User: The target is large ribosomal RNA subunit accumulation protein YceD, from Oxalobacteraceae.

Target sequence: MDAVLDDPGEFCRKNQQREGRVKVADLERLSVVCASKSGELQWAVTGRISPSGHSQLDLTVKGRIDLICQRCLEAFSFDLDSRAAIILAGSEEAADEIEDALDDDDPTEVIVGGEKIDILVLVEDEVLLTIPLSPRHDICPDTSRLVFGEKRESPFAVLKNLKTDGNKKN

Starting antibody Fv, numbered sequentially along each chain: VH: DVKLQESGGGSVKLGGSLKLSCVVSGFSSRFLYESWVRQTPEKRLELVAVINKRLGEIYYPDNVKGRFTISRDNAENTLYLQMSSLKSEDTALYYCARKEKFEKIETYWGQGTSVTVSS VL: DIQLTQSPASLAVSLGQRATISCRASQSVGRKHLSLLHWYQHKPGQPPKLLIKYASELNSGVPARFSGSGSGTDFTLNIHPVEEEDTATYYCQHEFLYFSTFGGGTKLEIK

Predicted structure:
């Protein structure tokens, strides 16, 4: 499945569609942050012309990735079903103008498009944008954390931060 | 092509407040996050605040939590750091930084704005 | 939080010689075979400049006289041969997702 759009403008004007799959192991930036390289993502992209007359890509990404819980440091599965609307601008100035015209709560993104677009780069970006700052289990499986975590976190975390603040001269 | 320019630094007394701004220009692709990093007089570089644009999630290290607030104005493409209850250890050169979606590891940095907290 | 300890705090090296800067992490900073440790150069009046990524990968546009090595908790930045323009403060950095921790810095002077 060809993941490169050689003519994104035509893709959008003709309302073309593409879909494919990609292994997490083949996404370098995503693999660095995942607990394992296991897993596969399904993606789809549809081109259209937006109501304001701009070339637009509608991207969906679905699948499951393994992340590291920031509370207990054990792996967990994170489900993805993400959608993005992406306007293609011809220049940085055009992109700024388009972005300025969007409502503040409009989730549509604007990128400067070249002659070609690598869909897998967009997929990888979308996944990375969907990961929370501090991903974690709803309830961590290791009950020993409940016994030790409160004790360990409170005295050492506070003491460490106080020592760092108190020892610096600003 | 992306340029970040901080402003709003200056001298302020202990317990005072200051608001820093970072204007982003030279549009780039979608970004992963924007942050404030400071360099202390002892030459340490410290993360001060980070915001995830897509989710609006925010993180502060413990030494500034409750005193500093990061925010952004999407229409003006401007990142802010509202600092209050300032302490002497907050004296530093403050940088804004932005990590792009296509960046494997590359971060764009501003030129920095200086904050001095004096008694 | 991971702490990074750099040594030495300052270093004076003759032109053309080797400068060696160490960074030790309080915990392993790697995931499998990839070390999440980077090196920056910082000169006054300029933003930090990325030199080495993932412990040993030279960043684009950085001269080959810079090199990095190490894994787990112990990492090294080497500069050989040292040139006049290398006067700066050098930082190791650990970055995981959105969290970033820097070492205390090493000031390099040319003597």
């Amino acid at each position: 499945m060809d993941a490169v759009l050689d003519d994104p403008g035509e893709f959008c004007r003709k309302n073309q569609q593409r879909e494919g799959r990609v292994k997490v192991a083949d996404l370098e930036r995503l693999s660095v942050v995942c607990a394992s390289k296991s897993g596969e993502l399904q993606w789809a992209v549809t081109g259209r012309i937006s109501p304001s007359g701009h070339s637009q890509l509608d991207l969906t990404v679905k699948g499951r990735i393994d992340l590291i819980c920031q509370r207990c440091l054990e792996a967990f599965s994170f489900d993805l079903d993400s959608r993005a609307a992406i306007i293609l601008a011809g220049s940085e100035e055009a992109a700024d103008e388009i972005e300025d015209a969007l409502d503040d709560d409009d989730p549509t993104e604007v990128i400067v498009g070249g002659e070609k677009i690598d869909i897998l780069v967009l997929v990888e970006d979308e996944v990375l944008l969907t990961i929370p700052l501090s991903p974690r289990h709803d309830i961590c499986p290791d009950t020993s954390r409940l016994v030790f975590g409160e004790k360990r976190e409170s005295p050492f975390a506070v003491l460490k931060n106080l020592k760092t603040d108190g020892n610096k001269k600003n | 092509d992306v340029k970040l320019q901080e402003s709003g630094g200056g001298s302020v007394k202990l317990g005072g407040s200051l608001k820093l701004s970072c204007v982003v220009s030279g549009f780039s692709s979608r970004f992963l996050y924007e942050s404030w990093v400071r360099q202390t007089p002892e030459k340490r570089l410290e993360l001060v605040a980070v915001i995830n644009k897509r989710l609006g999630e925010i993180y502060y290290p413990d030494n500034v939590k409750g005193r500093f607030t990061i925010s952004r104005d999407n229409a003006e493409n401007t990142l802010y750091l509202q600092m209050s209850s300032l302490k002497s250890e907050d004296t530093a050169l403050y940088y804004c930084a932005r990590k792009e979606k296509f960046e494997k590891i590359e971060t764009y940095w501003g030129q920095g704005t200086s904050v001095t907290v004096s008694s | 939080d991971i702490q990074l300890t750099q040594s030495p705090a300052s270093l004076a090296v003759s032109l053309g010689q080797r400068a060696t800067i160490s960074c030790r992490a309080s915990q392993s900073v790697g995931r499998k075979h990839l070390s999440l440790l980077h090196w920056y150069q910082h000169k006054p009046g300029q933003p930090p400049k990325l030199l080495i990524k993932y412990a040993s990968e030279l960043n684009s546009g950085v001269p080959a006289r810079f090199s990095g090595s190490g894994s787990g908790t112990d990492f090294t930045l080497n500069i050989h041969p040292v040139e006049e323009e290398d006067t700066a403060t050098y930082y190791c950095q650990h970055e995981f997702l959105y969290f970033s921790t820097f070492g205390g810095g090493t000031k390099l002077e040319i003597k």

Reply: All structures and binding effects discussed here are computed predictions rather than measurements.

User: What do heavy-chain Asn52Gln and Phe102Asp do together?

Reply: The pair is predicted to be deleterious. In the parent, Asn52 rests against target Leu133 and Phe102 against target Asp125. An aspartate might be repelled by Asp125, but the mutant has no reliable pose, and neither mutation can be singled out.

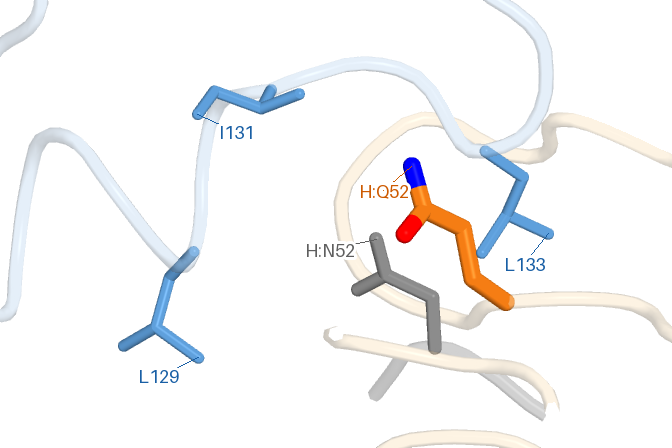
Heavy-chain Asn52Gln near target Leu129, Ile131 and Leu133, with the old side chain gray, the new one orange and target residues blue. Each close-up shows one of several predicted models, with close polar atoms joined by dashes; the discussion ignores those that don't recur across predictions.

User: How about heavy-chain Phe27Tyr with Glu57Ile?

Reply: Predicted binding is weaker. Phe27 lies against target Glu92, Ala95, Ile111 and Val112, while Glu57 contacts target Pro132 and Leu133 and hydrogen-bonds to the latter's backbone. Isoleucine's side chain cannot hydrogen-bond, a possible cost, though the mutant's placement is uncertain.

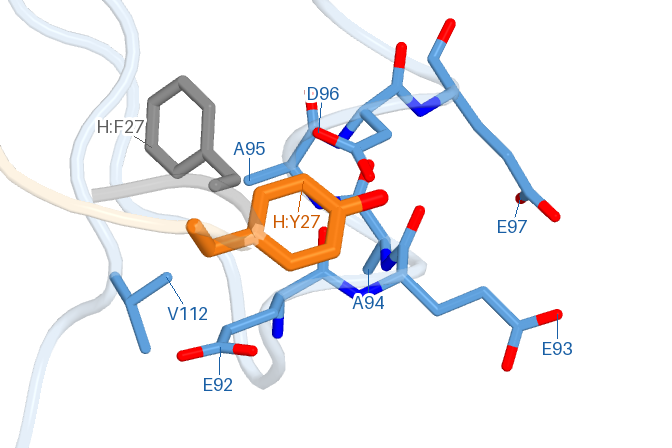
Heavy-chain Phe27Tyr, overlaid on the parent's pose, near target Glu92, Ala95 and Val112.

User: And heavy-chain Lys53Ile with light-chain Phe96Leu?

Reply: This combination is predicted to be deleterious. It removes Lys53's salt bridge to target Glu99 and the ring that touches target Gln70. Without a dependable pose, the cause stays open.

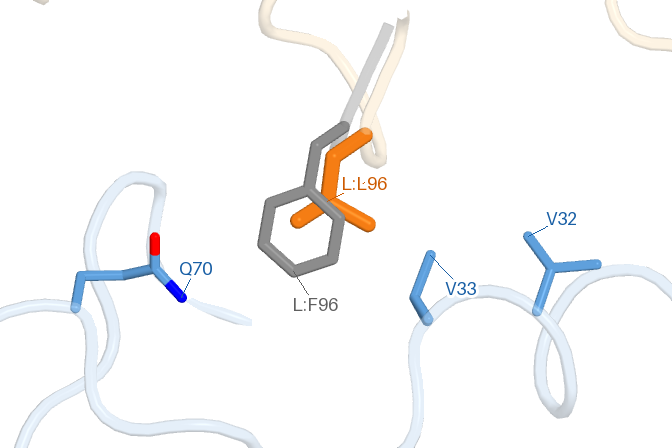
Light-chain Phe96Leu, overlaid on the parent's pose, near target Val32, Val33 and Gln70.

User: What about heavy-chain Gly26Asn with light-chain Phe99Val?

Reply: These are predicted to be neutral, although the mutant's pose is uncertain. Gly26 has no lasting target contact and Phe99 only grazes target Leu133, so there may be little to lose. The starting design remains the parent.

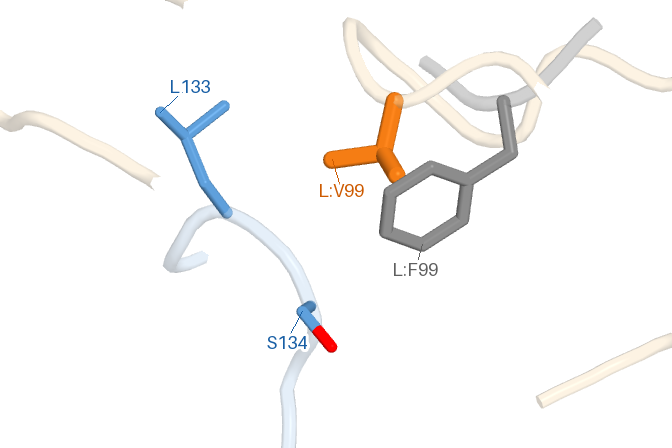
Light-chain Phe99Val near target Leu133 and Ser134.

User: What does heavy-chain Lys101Leu do?

Reply: Predicted binding is much stronger, and this mutant becomes the parent. Lys101, in CDR-H3, has no consistent target contact. Leucine nestles against target Asp125, Leu128 and Leu129, and its backbone hydrogen-bonds to target Arg29. A nonpolar side chain probably suits those helical leucines better than a charged one. The pose also shifts: heavy-chain Ile105 reaches target Arg29, and light-chain Arg31 hydrogen-bonds to the backbone of target Val32 and Cys34.

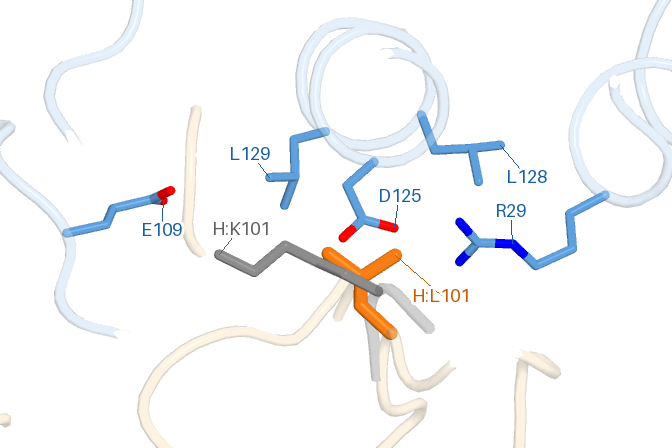
Heavy-chain Lys101Leu near target Arg29, Asp125, Leu128 and Leu129.

User: How do heavy-chain Leu55Phe and Lys104Glu fare?

Reply: Predicted binding is about the same. Position 55 trades target Pro132 for Thr130, and position 104 loses a faint contact with target Arg29. As the pose moves, heavy-chain Arg54 gains a hydrogen bond to target Thr130, while heavy-chain Arg30 leaves target Ile111. These exchanges may cancel, and neither mutation is kept.

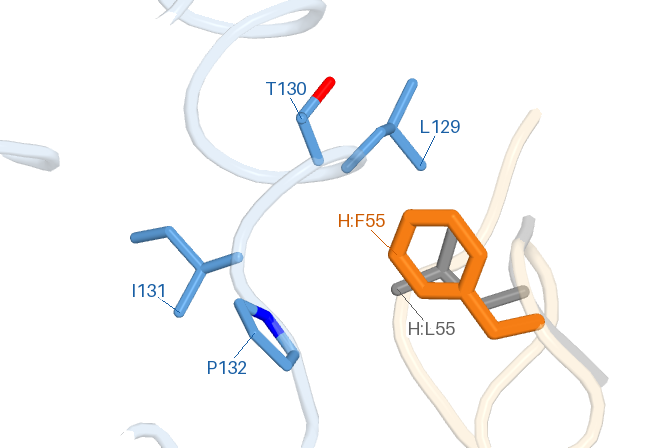
Heavy-chain Leu55Phe near target Thr130 and Pro132.

User: What about heavy-chain Tyr59Leu with light-chain Phe96Leu?

Reply: The pair is predicted to be beneficial and joins the parent. Tyr59 only brushes target Leu133 and Lys163, whereas leucine settles against Leu133, a plausible hydrophobic match. With a shift in pose, light-chain position 96 moves from target Val33 to Ile68 and Gln70. Phe96Leu also appears in an earlier mutant with weaker predicted binding, so the credit stays with the pair.

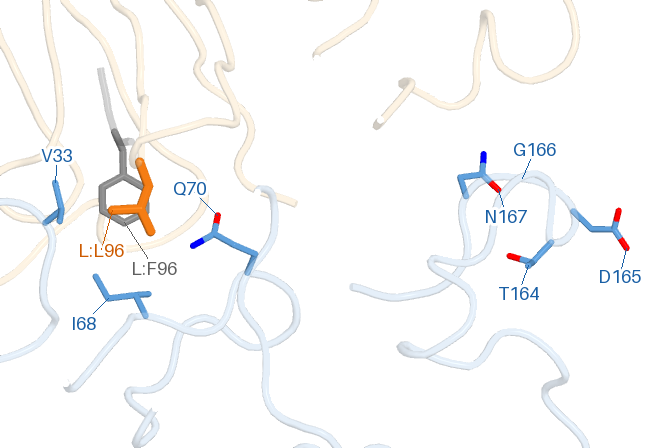
Light-chain Phe96Leu near target Val33, Ile68 and Gln70.

User: And light-chain Lys32Asn with Leu34Tyr?

Reply: The predicted effect is neutral, so the parent stays. Unlike the unengaged lysine, Asn32 hydrogen-bonds to the backbone of target Ser31 and Cys34 and touches Ser36 and Lys37. Tyr34 keeps leucine's contact with target Val32 and adds a hydrogen bond to Glu28. However, light-chain Leu96 loses target Ile68 and Gln70, perhaps offsetting these additions.

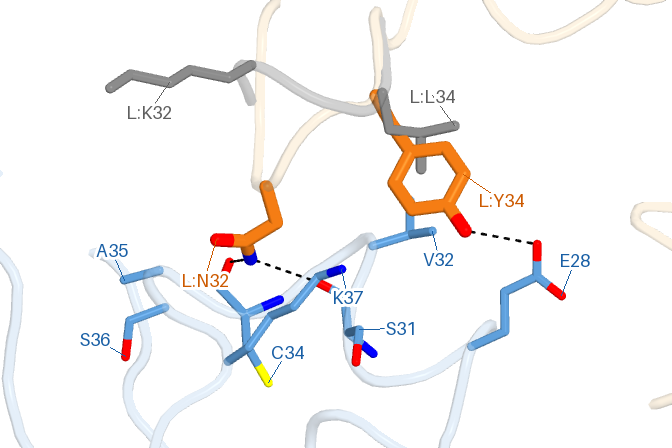
Light-chain Lys32Asn and Leu34Tyr near target Glu28, Ser31, Val32 and Cys34, with the parent overlaid on the mutant's pose.

User: What happens with heavy-chain Ser29Arg and light-chain Leu36Tyr?

Reply: Predicted binding hardly changes, and neither is retained. Serine's hydrogen bond to the target Val110 backbone gives way to arginine's salt bridges with target Glu92, Asp96 and Glu99. Tyr36 hydrogen-bonds to the target Val32 backbone and packs against Ile68, residues that leucine only skims. The pose shifts, and light-chain Arg31 pairs with target Glu74, but heavy-chain Phe27 loses target Glu92, Ala95 and Val112.

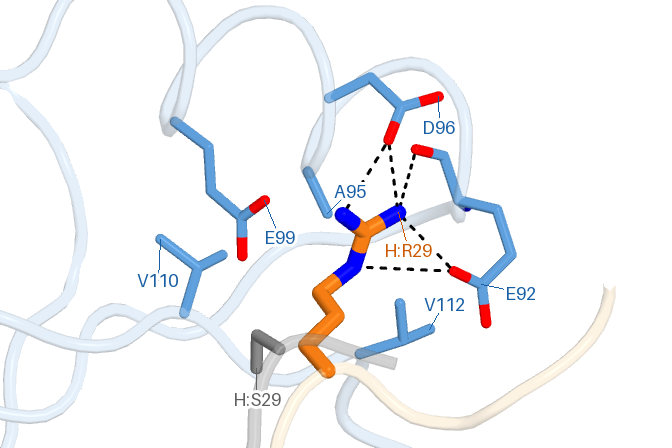
Heavy-chain Ser29Arg near target Glu92, Asp96, Glu99 and Val110.

User: And heavy-chain Ser29Arg alone?

Reply: It is predicted to be neutral and is not kept. The same salt bridges replace serine's hydrogen bond, and heavy-chain Phe27 again loses target Ala95 and Val112. Charge pairs must compete with water, so they may only make up for the lost contacts.

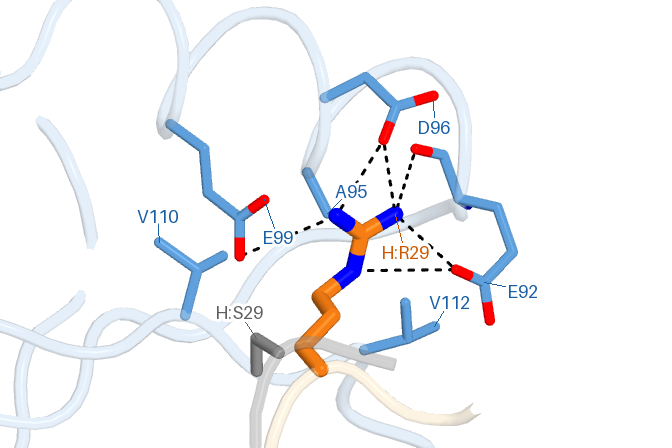
Heavy-chain Ser29Arg near target Glu92, Ala95, Asp96, Glu99 and Val112.

User: How about heavy-chain Ile51Thr with light-chain Tyr98Ile?

Reply: Predicted binding stays similar, leaving the parent in place. Either residue at position 51 just grazes target Leu133. Ile98 keeps tyrosine's contact with Leu133 but loses target Pro132 and the hydrogen bond to the Leu128 backbone, which suggests those two contacts are dispensable here.

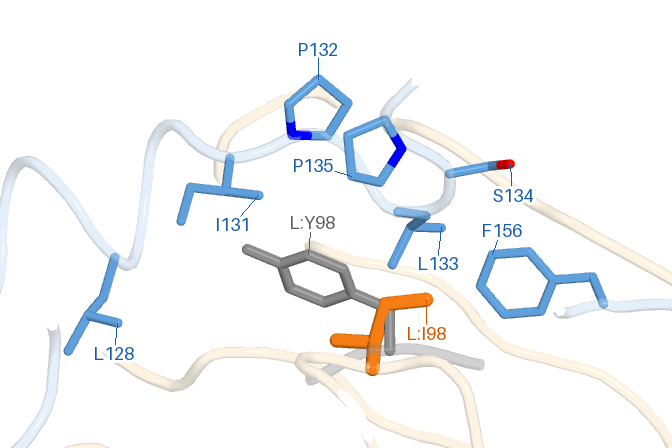
Light-chain Tyr98Ile near target Leu128, Pro132 and Leu133.

User: What about heavy-chain Ile51Leu with Glu57Phe?

Reply: These are predicted to be strongly deleterious. Leu51 loses isoleucine's faint touch on target Leu133. Phe57 still meets Leu133, but without glutamate's hydrogen bond to its backbone or the contact with target Pro132. The pose shifts, pulling heavy-chain Val50 and Asn52 off Leu133 and heavy-chain Leu55 off Pro132. Despite new contacts elsewhere, CDR-H2's disrupted fit on this loop is the likely cost.

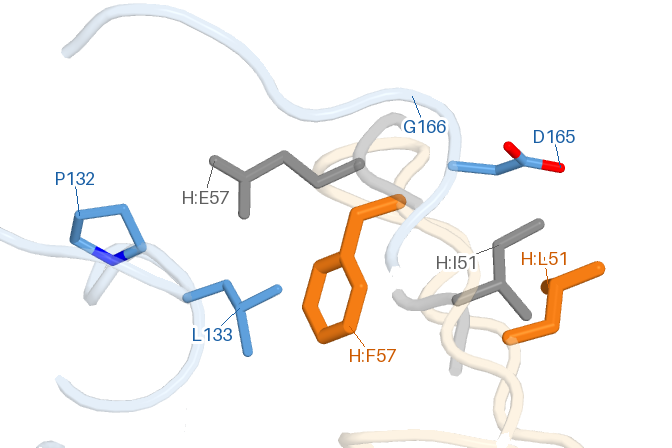
Heavy-chain Glu57Phe and Ile51Leu near target Pro132 and Leu133.

User: And heavy-chain Phe102Asn with light-chain Leu36Tyr?

Reply: Predicted binding is stronger, and both enter the parent. Position 102 hydrogen-bonds to target Arg29 through its own backbone before and after, so that contact needs no ring. Tyr36 again reaches the target Val32 backbone and Ile68. In the shifted pose, light-chain Arg31 bonds to the target Leu73 backbone, while light-chain Leu96 leaves target Gln70. Tyr36 brings no predicted gain alongside heavy-chain Ser29Arg, so its contacts alone do not explain this result.

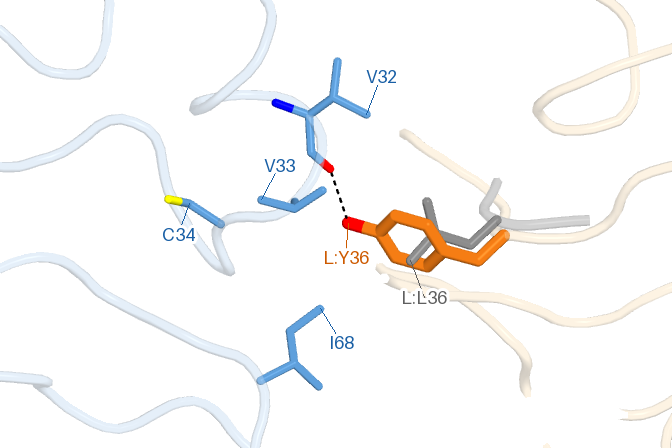
Light-chain Leu36Tyr near target Val32 and Ile68.

User: What do heavy-chain Phe27Pro and Arg54Gln do?

Reply: Predicted binding is much weaker. Proline removes the ring lying against target Glu92, Ala95 and Val112, and may distort CDR-H1. Arg54 contacts target Leu129 and forms salt bridges with Glu109 and Glu126, which uncharged glutamine cannot make. No trustworthy pose emerges, and either mutation could be responsible.

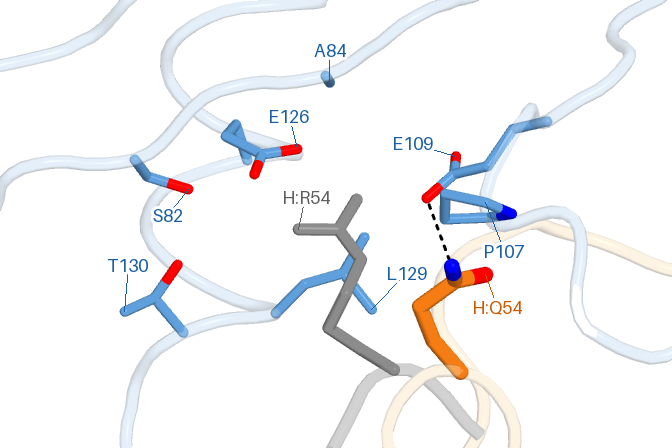
Heavy-chain Arg54Gln near target Glu109, Glu126 and Leu129.

User: How about heavy-chain Arg54Tyr with light-chain Leu34Val?

Reply: This pair is predicted to be neutral and is not adopted. Tyr54 gives up the salt bridges but lies against target Glu109, Glu126, Leu129 and Thr130, hydrogen-bonding to Glu126. A large polar side chain can apparently substitute for the charge. The shorter Val34 retains only slight contact with target Val32.

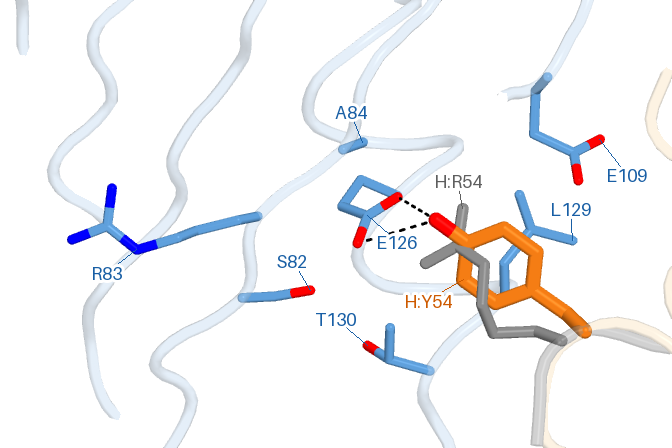
Heavy-chain Arg54Tyr near target Glu109, Glu126, Leu129 and Thr130.

User: And heavy-chain Lys53Ile with light-chain Val29Ile?

Reply: Predicted binding is essentially unchanged, so the parent stands. Lys53 only grazes target Glu99 in this parent, leaving little to lose, and Ile53 makes no lasting contact. Light-chain position 29 stays unengaged, while light-chain Arg31 swaps target Ile68 and Leu73 for the backbone of Ser31 and Cys34.

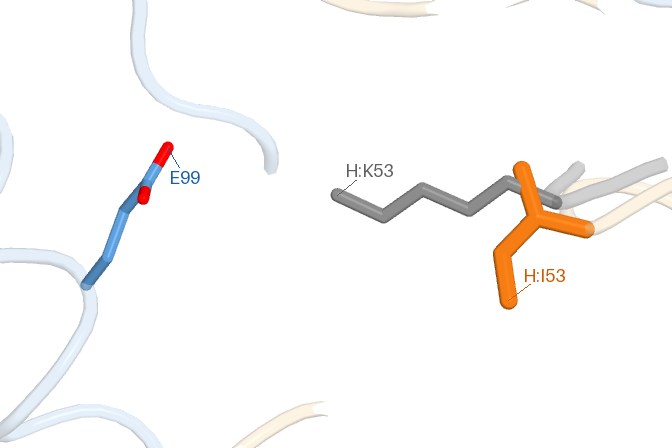
Heavy-chain Lys53Ile near target Glu99.

User: Which design is best overall?

Reply: It is the one with heavy-chain Tyr59Leu, Lys101Leu and Phe102Asn plus light-chain Leu36Tyr and Phe96Leu. Its predicted binding is much stronger than the starting design's, and its interface is confidently modelled.

Final sequence: VH: DVKLQESGGGSVKLGGSLKLSCVVSGFSSRFLYESWVRQTPEKRLELVAVINKRLGEILYPDNVKGRFTISRDNAENTLYLQMSSLKSEDTALYYCARKELNEKIETYWGQGTSVTVSS VL: DIQLTQSPASLAVSLGQRATISCRASQSVGRKHLSYLHWYQHKPGQPPKLLIKYASELNSGVPARFSGSGSGTDFTLNIHPVEEEDTATYYCQHELLYFSTFGGGTKLEIK

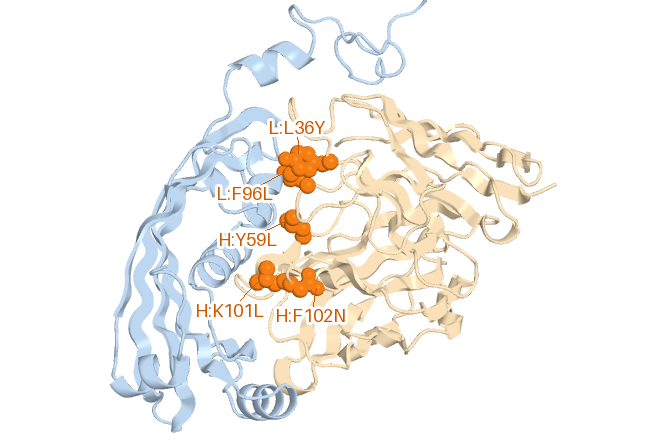
The whole final complex, with the target pale blue, the binder pale orange and side chains that differ from the start as orange spheres.

User: What does this target want from a binder?

Reply: The predictions most clearly favor leucine at heavy-chain 101, against target Leu128 and Leu129. They also favor enclosing target Pro132 and Leu133 with heavy-chain Val50, Asn52, Leu55, Leu59 and hydrogen-bonding Glu57, alongside light-chain Tyr98, where isoleucine is tolerated.

Heavy-chain 54 appears to suit a large hydrogen-bonding residue, arginine or tyrosine, facing target Glu109 and Glu126. Heavy-chain Phe27 supplies nonpolar packing against target Ala95 and Val112, and heavy-chain Arg30 pairs with target Glu109 and Asp125. Light-chain Tyr36 and Leu96 cover target Ile68, while heavy-chain Asn102 holds target Arg29 through its backbone, though these three are supported only in combinations.

The predictions argue against nonpolar replacements for heavy-chain Glu57 and against replacing heavy-chain Phe27, with the caveat that each comes with a second mutation. They also discourage adding salt bridges or hydrogen bonds at the expense of existing packing, a trade that brings no predicted gain here.